Q: The target is a DUF1659 domain-containing protein from Eubacteriales: MAVVSTPNASSIKVKFDHGTDLNGDRVIKTKTYSSIKSGATNDNVMSVVIALSDLQQHTLCGTNRLDNSSLSE

The starting nanobody, numbered sequentially along its chain, is: QLQLQESGPGLVKPSETLSLTCTVSGGSISDPSYTWGWIRQPPGKGLEWIGHILGDEGALYEPSLENRVTISVDTSKNQFSLKLSSVTAADTAVYYCARRGIRDRSHHRGQGTLVTVSS

Folding the sequences together gives this model.
């Protein structure tokens, strides 16, 4: 009986640079987008991340994709 | 020449569904070089991103709207649509459909259509 890997929905964490706080520390805020189909290409994901980032004033400084898979027999 | 035209009712009652259509001419909704989506501008506020299509793999939505919003594609009519359910006065805005280039960051949007949520 072989192990089967089934991809589940992916999520994306988008990081925005909010500058420096009163203590001199860099403020990075993360927004999470869930329910992304596993088949979505990284090119398509990044183009949409860029589109949404253009509608706010903070600099896009990172994008992480988290993929998830279920293992079964 | 690419043209994006929003259409739909300009007045929607609270609790009902806002429904808009974007008709694309001078380009193809199926072109894999582009993503297509909706943005809006509430009165006196900046632009707000609603969501964009992820190729053939559904759409990505603003998390605060995700449970009320659907973007759909009709390739036979070269159109895509926005449905936003359970609207309130906070959803009053000028709604724009938009095309964005995947690799070149090009951006095109329609003239926009005002949708007012009011009794």
């Amino acid at each position: 009986m072989a192990v089967v890997s089934t991809p589940n929905a992916s999520s994306i964490k988008v990081k925005f640079d909010h500058g420096t706080d009163l203590n001199g520390d860099r403020v990075i805020k993360t927004k999470t987008y869930s329910s992304i189909k596993s088949g979505a290409t990284n090119d398509n994901v990044m183009s949409v991340v860029i589109a949404l980032s253009d509608l706010q004033q903070h600099t896009l400084c990172g994008t992480n994709r988290l993929d998830n898979s279920s293992l079964s027999e | 020449q690419l043209q994006l035209q929003e259409s739909g009712p300009g007045l929607v009652k609270p609790s009902e569904t806002l429904s808009l259509t974007c008709t694309v001419s001078g380009g193809s909704i199926s072109d894999p070089s582009y993503t297509w989506g909706w943005i809006r501008q509430p009165p006196g506020k900046g632009l707000e991103w609603i969501g964009h299509i992820l190729g053939d793999e559904g759409a990505l939505y603003e998390p605060s709207l995700e449970n009320r919003v659907t973007i759909s594609v009709d390739t036979s009519k070269n159109q895509f649509s926005l449905k936003l359910s359970s609207v309130t006065a906070a959803d009053t805005a000028v709604y724009y459909c938009a095309r964005r280039g995947i690799r070149d960051r090009s951006h095109h949007r329609g003239q926009g259509t005002l949708v007012t949520v009011s009794s």

A: All structures and outcomes here are computed predictions, with no binding measurements behind them.

Q: The first candidate swaps W to Y at position 36 in the binder's CDR1 and I to L at position 102 in CDR3. What happens?

A: The pair is predicted to strengthen binding and becomes the current lead. I102 lies against target D43 and S47, whereas leucine meets S47 and the nonpolar I50, further along the helix. Binder T35 also gains contact with S47. Neither residue at position 36 steadily touches the target, but the swaps come together, so neither can take the credit alone.

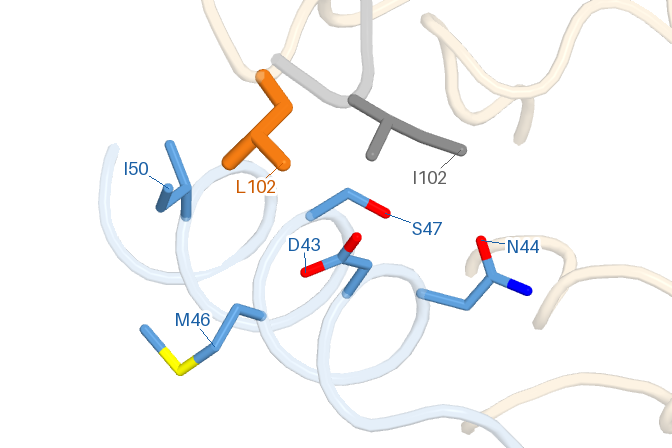
I to L at position 102, with the old side chain gray, the new one orange and target residues, including D43, S47 and I50, blue. Only one of the repeated predictions is pictured each time, with dashes for its possible hydrogen bonds; the text counts only contacts that most of the models share.

Q: What about L to M at position 60, in CDR2?

A: The calculation favors it, and it joins the lead. Methionine keeps leucine's contacts with target Y33, I36 and V48 and also reaches I12. Its longer, flexible chain probably fits deeper into this hydrophobic patch. Binder L54 gains contact with I36, while binder R100 loses its packing against target D54.

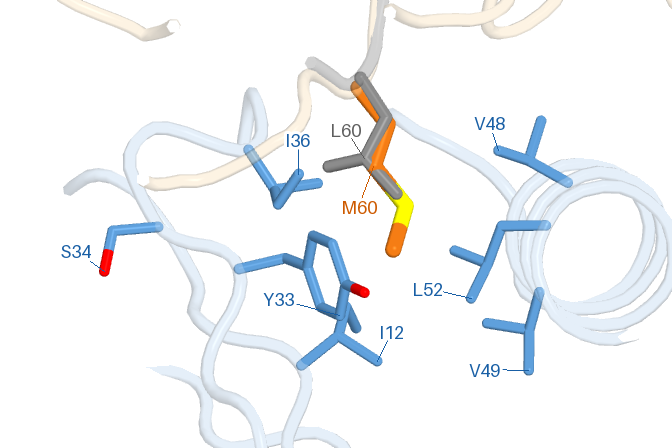
L to M at position 60, among target I12, Y33, I36 and V48.

Q: And R to K at position 105, in CDR3?

A: Predicted binding is about the same, so the lead stands. Arginine only grazes target I50 and lysine makes no lasting contact, so there seems little to lose.

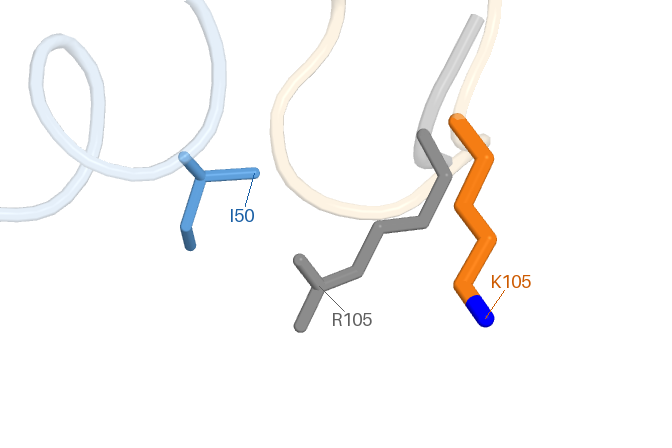
R to K at position 105, near target I50.

Q: How does Y to W at position 61, in CDR2, fare?

A: It is predicted to weaken binding and is dropped. Tyrosine brushes target Y33, while tryptophan rests against S35, and binder E57 loses contact with target K37. The larger ring may shift how CDR2 meets this target loop.

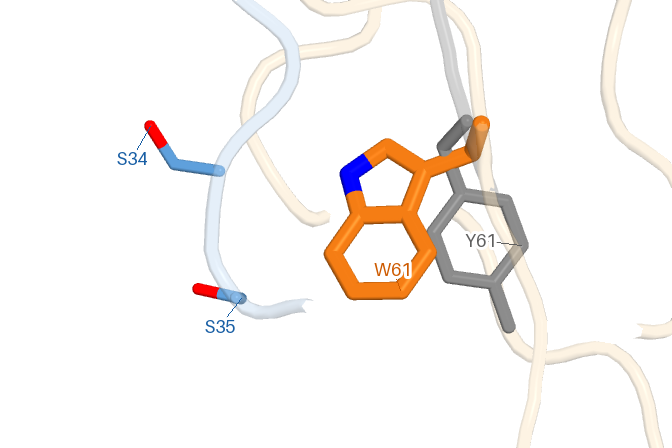
Y to W at position 61, beside target S34 and S35.

Q: What does E to D at position 57, also in CDR2, do?

A: It is predicted to be tolerated, with no gain, so E57 stays. Both acids lie against target K37, G39 and A40, suggesting that glutamate's extra reach is unnecessary.

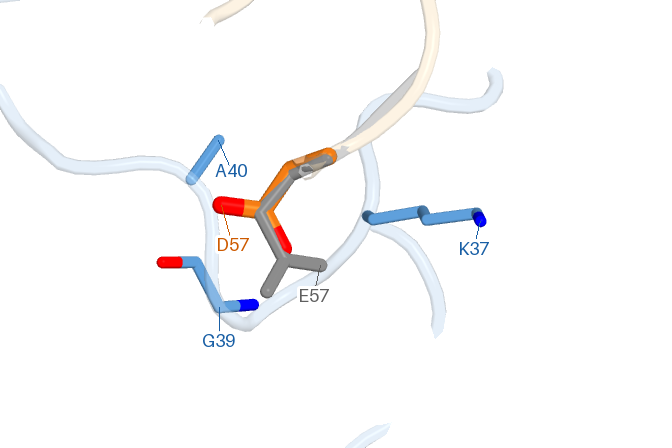
E to D at position 57, with target K37, G39 and A40.

Q: What about L to Y at position 54, in the same loop?

A: The calculation strongly disfavors it. Leucine nestles among target I36, A40, N44, V45 and V48. Tyrosine hydrogen-bonds to the backbone of K37 but gives up both valines, and binder E57 loses its contacts with the target loop. A new salt bridge from binder R105 to target D54 does not rescue the candidate. Leucine's hydrophobic fit against the helix appears to matter more than these polar gains.

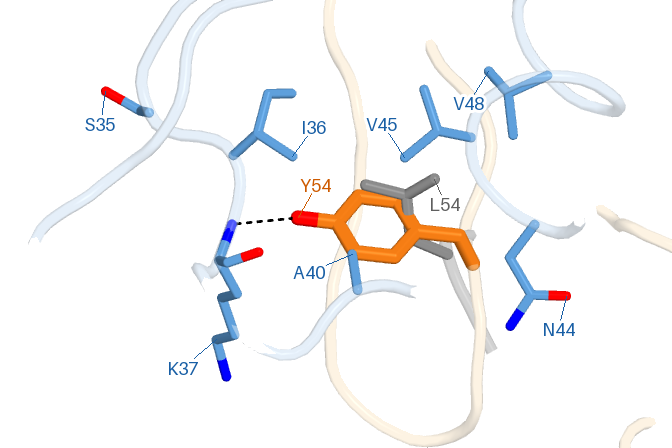
L to Y at position 54, among target I36, K37, A40, N44, V45 and V48.

Q: And R to Y at position 105?

A: The swap is neutral in the calculation and is not kept. Arginine's glancing contact with target I50 disappears, and the ring finds no steady partner.

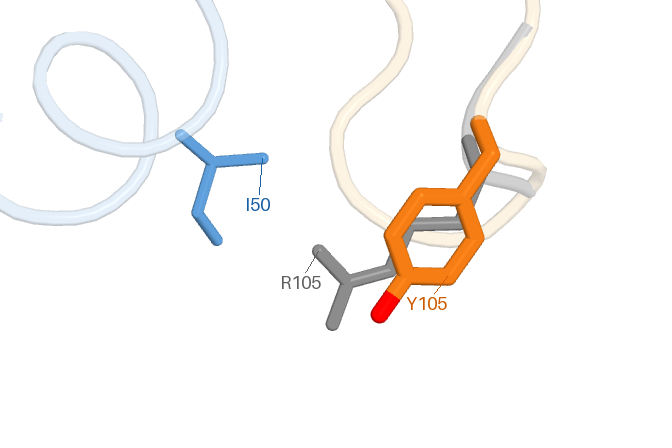
R to Y at position 105, near target I50.

Q: What comes of H to Y at position 52, in CDR2?

A: It is predicted to be very damaging. Both rings touch target V48 and A51, but binder T35 loses its contacts with target S47 and V48. The longer tyrosine may disturb how neighboring CDR1 sits on the helix.

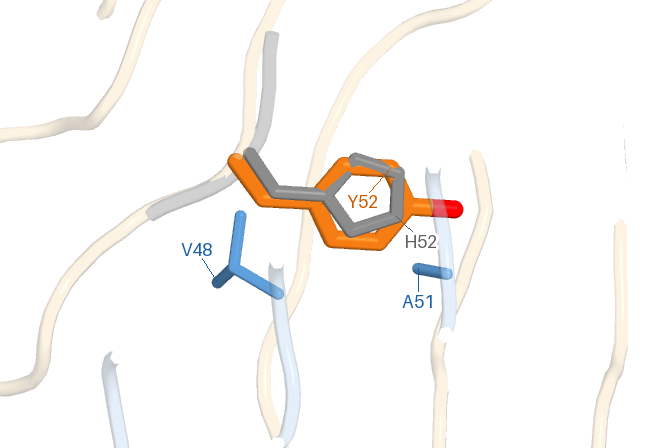
H to Y at position 52, with target V48 and A51.

Q: How about E to T at position 57?

A: Predicted binding hardly moves, and the lead is unchanged. Threonine touches target K37, G39 and A40 just as glutamate does, so the negative charge seems dispensable despite the nearby lysine.

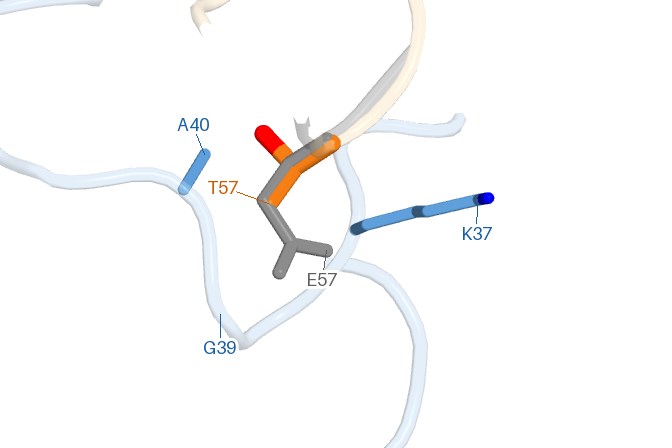
E to T at position 57, with target K37, G39 and A40.

Q: What happens with R to V at position 100, in CDR3?

A: It is predicted to be tolerated, without displacing the lead. Valine keeps the contact with target A51 but cannot form arginine's salt bridge to D54. Binder R105 forms one instead and binder H107 also meets D54, which may compensate.

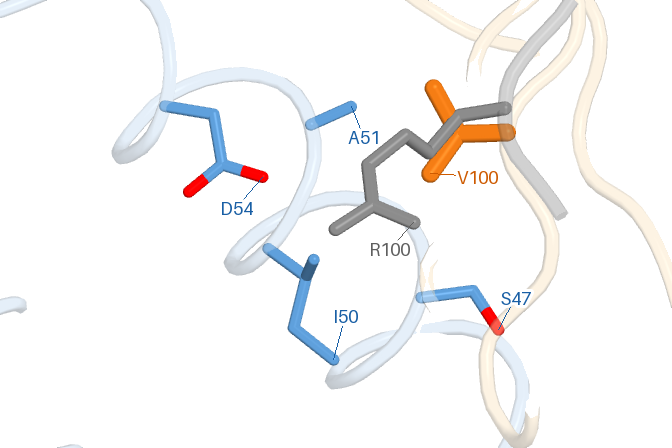
R to V at position 100, near target S47, I50, A51 and D54.

Q: What if L to N at position 54 comes with M to Y at position 60?

A: Together they are predicted to weaken binding greatly. In the lead, both residues touch target I36 and V48, among others. This candidate has no reliably predicted arrangement on the target, so its contacts cannot be read. Adding polarity and bulk at a hydrophobic patch is a plausible cause, but the two effects cannot be separated.

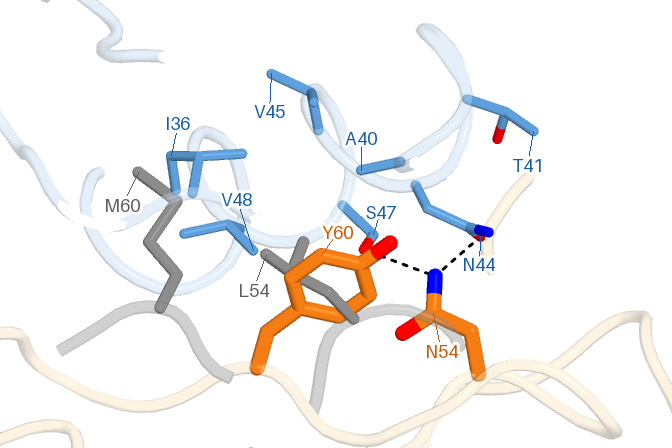
L to N at position 54 and M to Y at position 60, with target I36, N44, V45 and V48.

Q: And L to Y at position 54 with M to L at position 60?

A: This pair is heavily disfavored by the calculation. Tyrosine again bonds to the backbone of target K37 and loses V45, though it keeps V48, while leucine no longer reaches I12. Binder E57 trades its packing against K37 and G39 for a backbone hydrogen bond to K37. Binder R105 gains a salt bridge to target D54, and binder T35 loses V48. The result fits the single swaps, where Y54 and L60 each fare worse than the lead's residue.

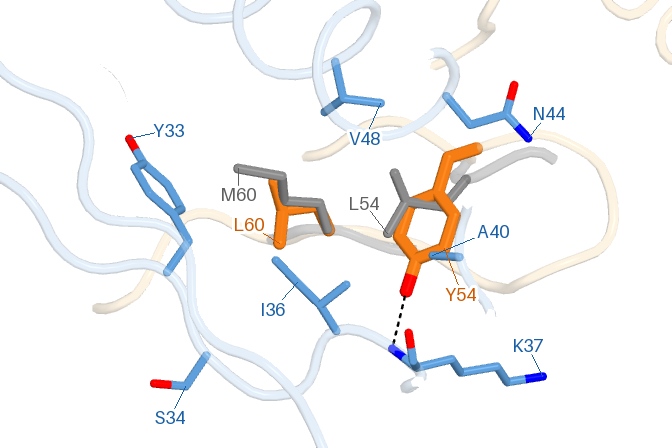
L to Y at position 54 and M to L at position 60, with target Y33, I36, K37 and V48.

Q: What does R to F at position 105 do?

A: The calculation shows no real preference, so arginine remains. Although hydrophobic, phenylalanine does not turn the faint touch on target I50 into a stable contact.

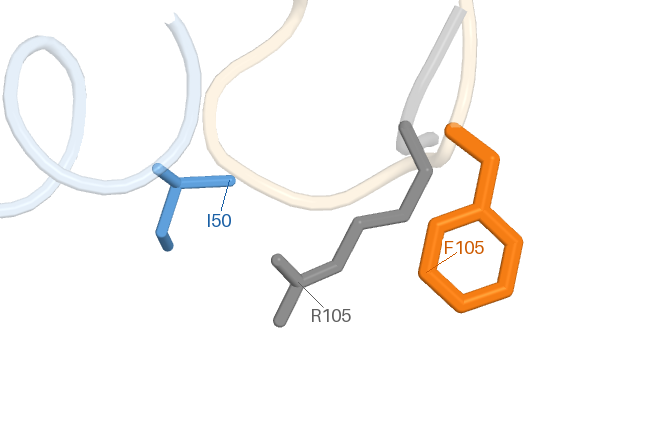
R to F at position 105, near target I50.

Q: How about R to H at position 100 with R to L at position 105?

A: The pair is predicted to be tolerated, and the lead holds. Histidine touches target I50 and A51 without arginine's salt bridge to D54, and leucine loses the marginal contact with I50. With neither arginine left to pair with D54, that salt bridge looks optional.

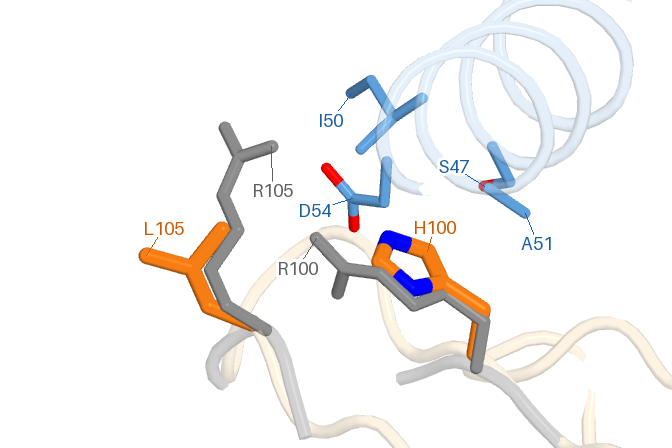
R to H at position 100 and R to L at position 105, near target I50, A51 and D54.

Q: What about M to F at position 60?

A: Predicted binding weakens sharply. Phenylalanine keeps methionine's contacts with target I12, Y33, I36 and V48 and adds V49 and L52. However, binder T35, E57 and P63 lose touch with target S47, G39 and K31, respectively. The rigid ring may fill the patch at the cost of unseating the surrounding interface.

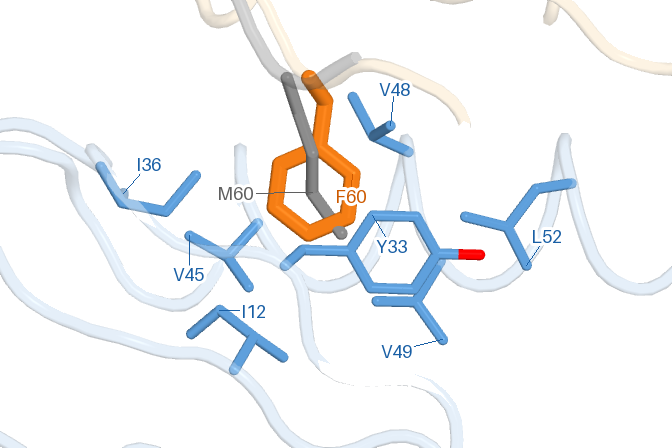
M to F at position 60, among target I12, Y33, I36, V48, V49 and L52.

Q: And G to N at position 55, in CDR2?

A: The calculation disfavors it. Glycine only skims target N44, while asparagine lies against it and forms a hydrogen bond, but binder E57 loses target K37. The contacts do not clearly explain the result; perhaps the loop benefits from glycine's backbone freedom.

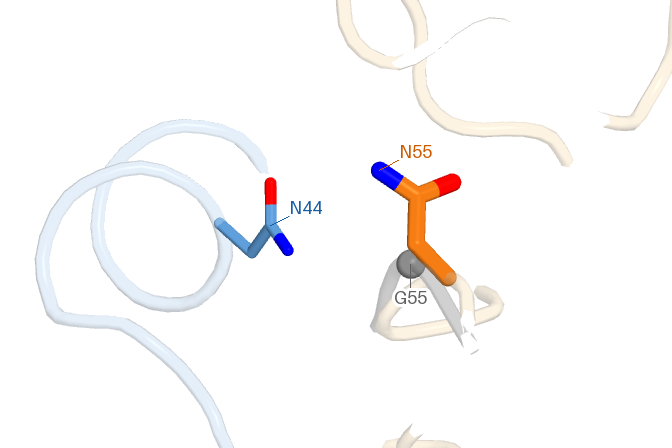
G to N at position 55, beside target N44.

Q: What if G to H at position 55 is paired with M to F at position 60?

A: The combination is predicted to be severely damaging. Its placement is too uncertain to say what replaces glycine's light touch on target N44 or methionine's hydrophobic contacts. F60 is strongly disfavored alone, so histidine's share is unknown.

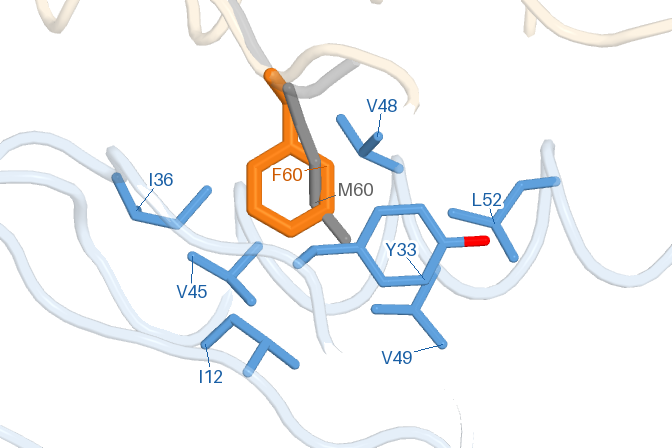
M to F at position 60, with target I12, Y33, I36 and V48.

Q: How does H to V at position 52 fare?

A: It is predicted to weaken binding a great deal. Valine keeps target V48 but loses A51. Binder T35 parts from target S47 and V48, and framework I39 from target L55. Since both a smaller and a larger residue do poorly, histidine's size and shape probably suit this spot.

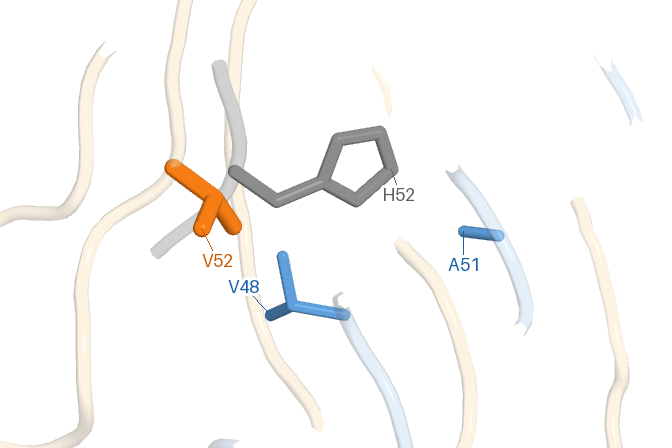
H to V at position 52, with target V48 and A51.

Q: What about T to L at position 35, in CDR1?

A: It is predicted to be advantageous and becomes the current lead. Threonine touches target S47 and V48, whereas leucine lies against N44. Binder R100 now hydrogen-bonds to the side chain and backbone of S47 and touches I50. Meanwhile binder H52, E57 and L102 lose target A51, K37 and S47, respectively. The benefit may be partly indirect, through CDR3 settling differently on the helix.

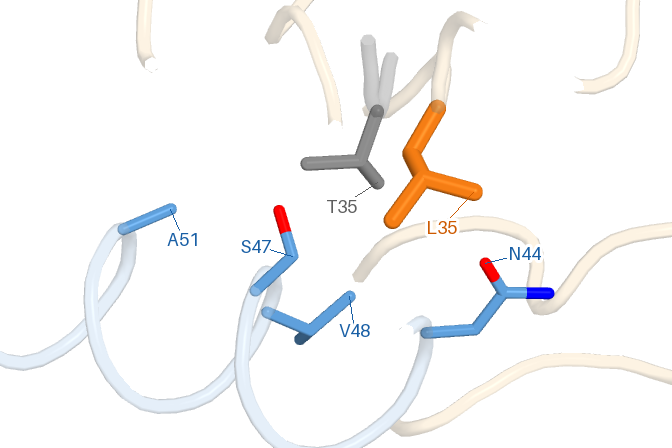
T to L at position 35, near target N44, S47, V48 and A51.

Q: Which design is best overall?

A: This lead, which the calculation favors far above the start. It carries T to L at position 35, W to Y at position 36, L to M at position 60 and I to L at position 102, and its interface is predicted with confidence.

Its sequence is: QLQLQESGPGLVKPSETLSLTCTVSGGSISDPSYLYGWIRQPPGKGLEWIGHILGDEGAMYEPSLENRVTISVDTSKNQFSLKLSSVTAADTAVYYCARRGLRDRSHHRGQGTLVTVSS

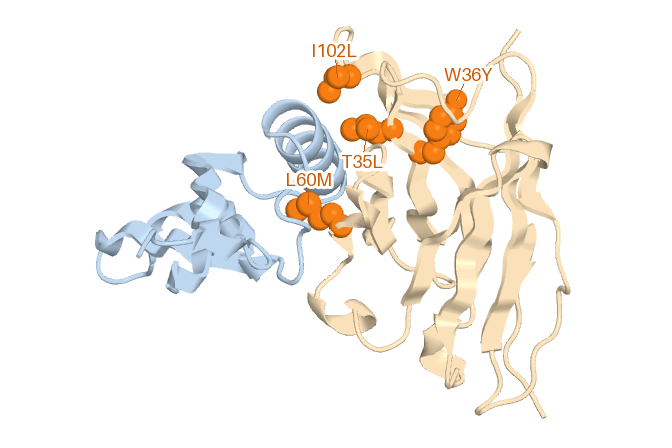
The whole final complex, with the target pale blue, the binder pale orange and side chains that differ from the start as orange spheres.

Q: What does this target want from a binder?

A: The predictions favor a close hydrophobic fit around target I36 and V48, supplied by CDR2: leucine at 54, flexible methionine at 60 and histidine's compact ring at 52. They also prefer leucine to threonine at 35, and favor Y36 and L102 as a pair.

The binder's framework completes the modelled interface, though no swap tests it. I39, L47 and W49 cover target L55, with W49 also meeting Y33, V48 and L52. Binder P63 rests on target K31 and Y33, while E62 and E66 make polar contacts with K31 and S35, respectively.

Binder positions 57, 100 and 105 accept varied side chains and seem not to need their charges, although those swaps precede L35 and the new R100 hydrogen bonds. The predictions argue against aromatic rings at 54 and 60, tyrosine or valine at 52, and enlarging G55 or Y61. They favor side chains that fit without dislodging their neighbors over those that merely add a contact or hydrogen bond.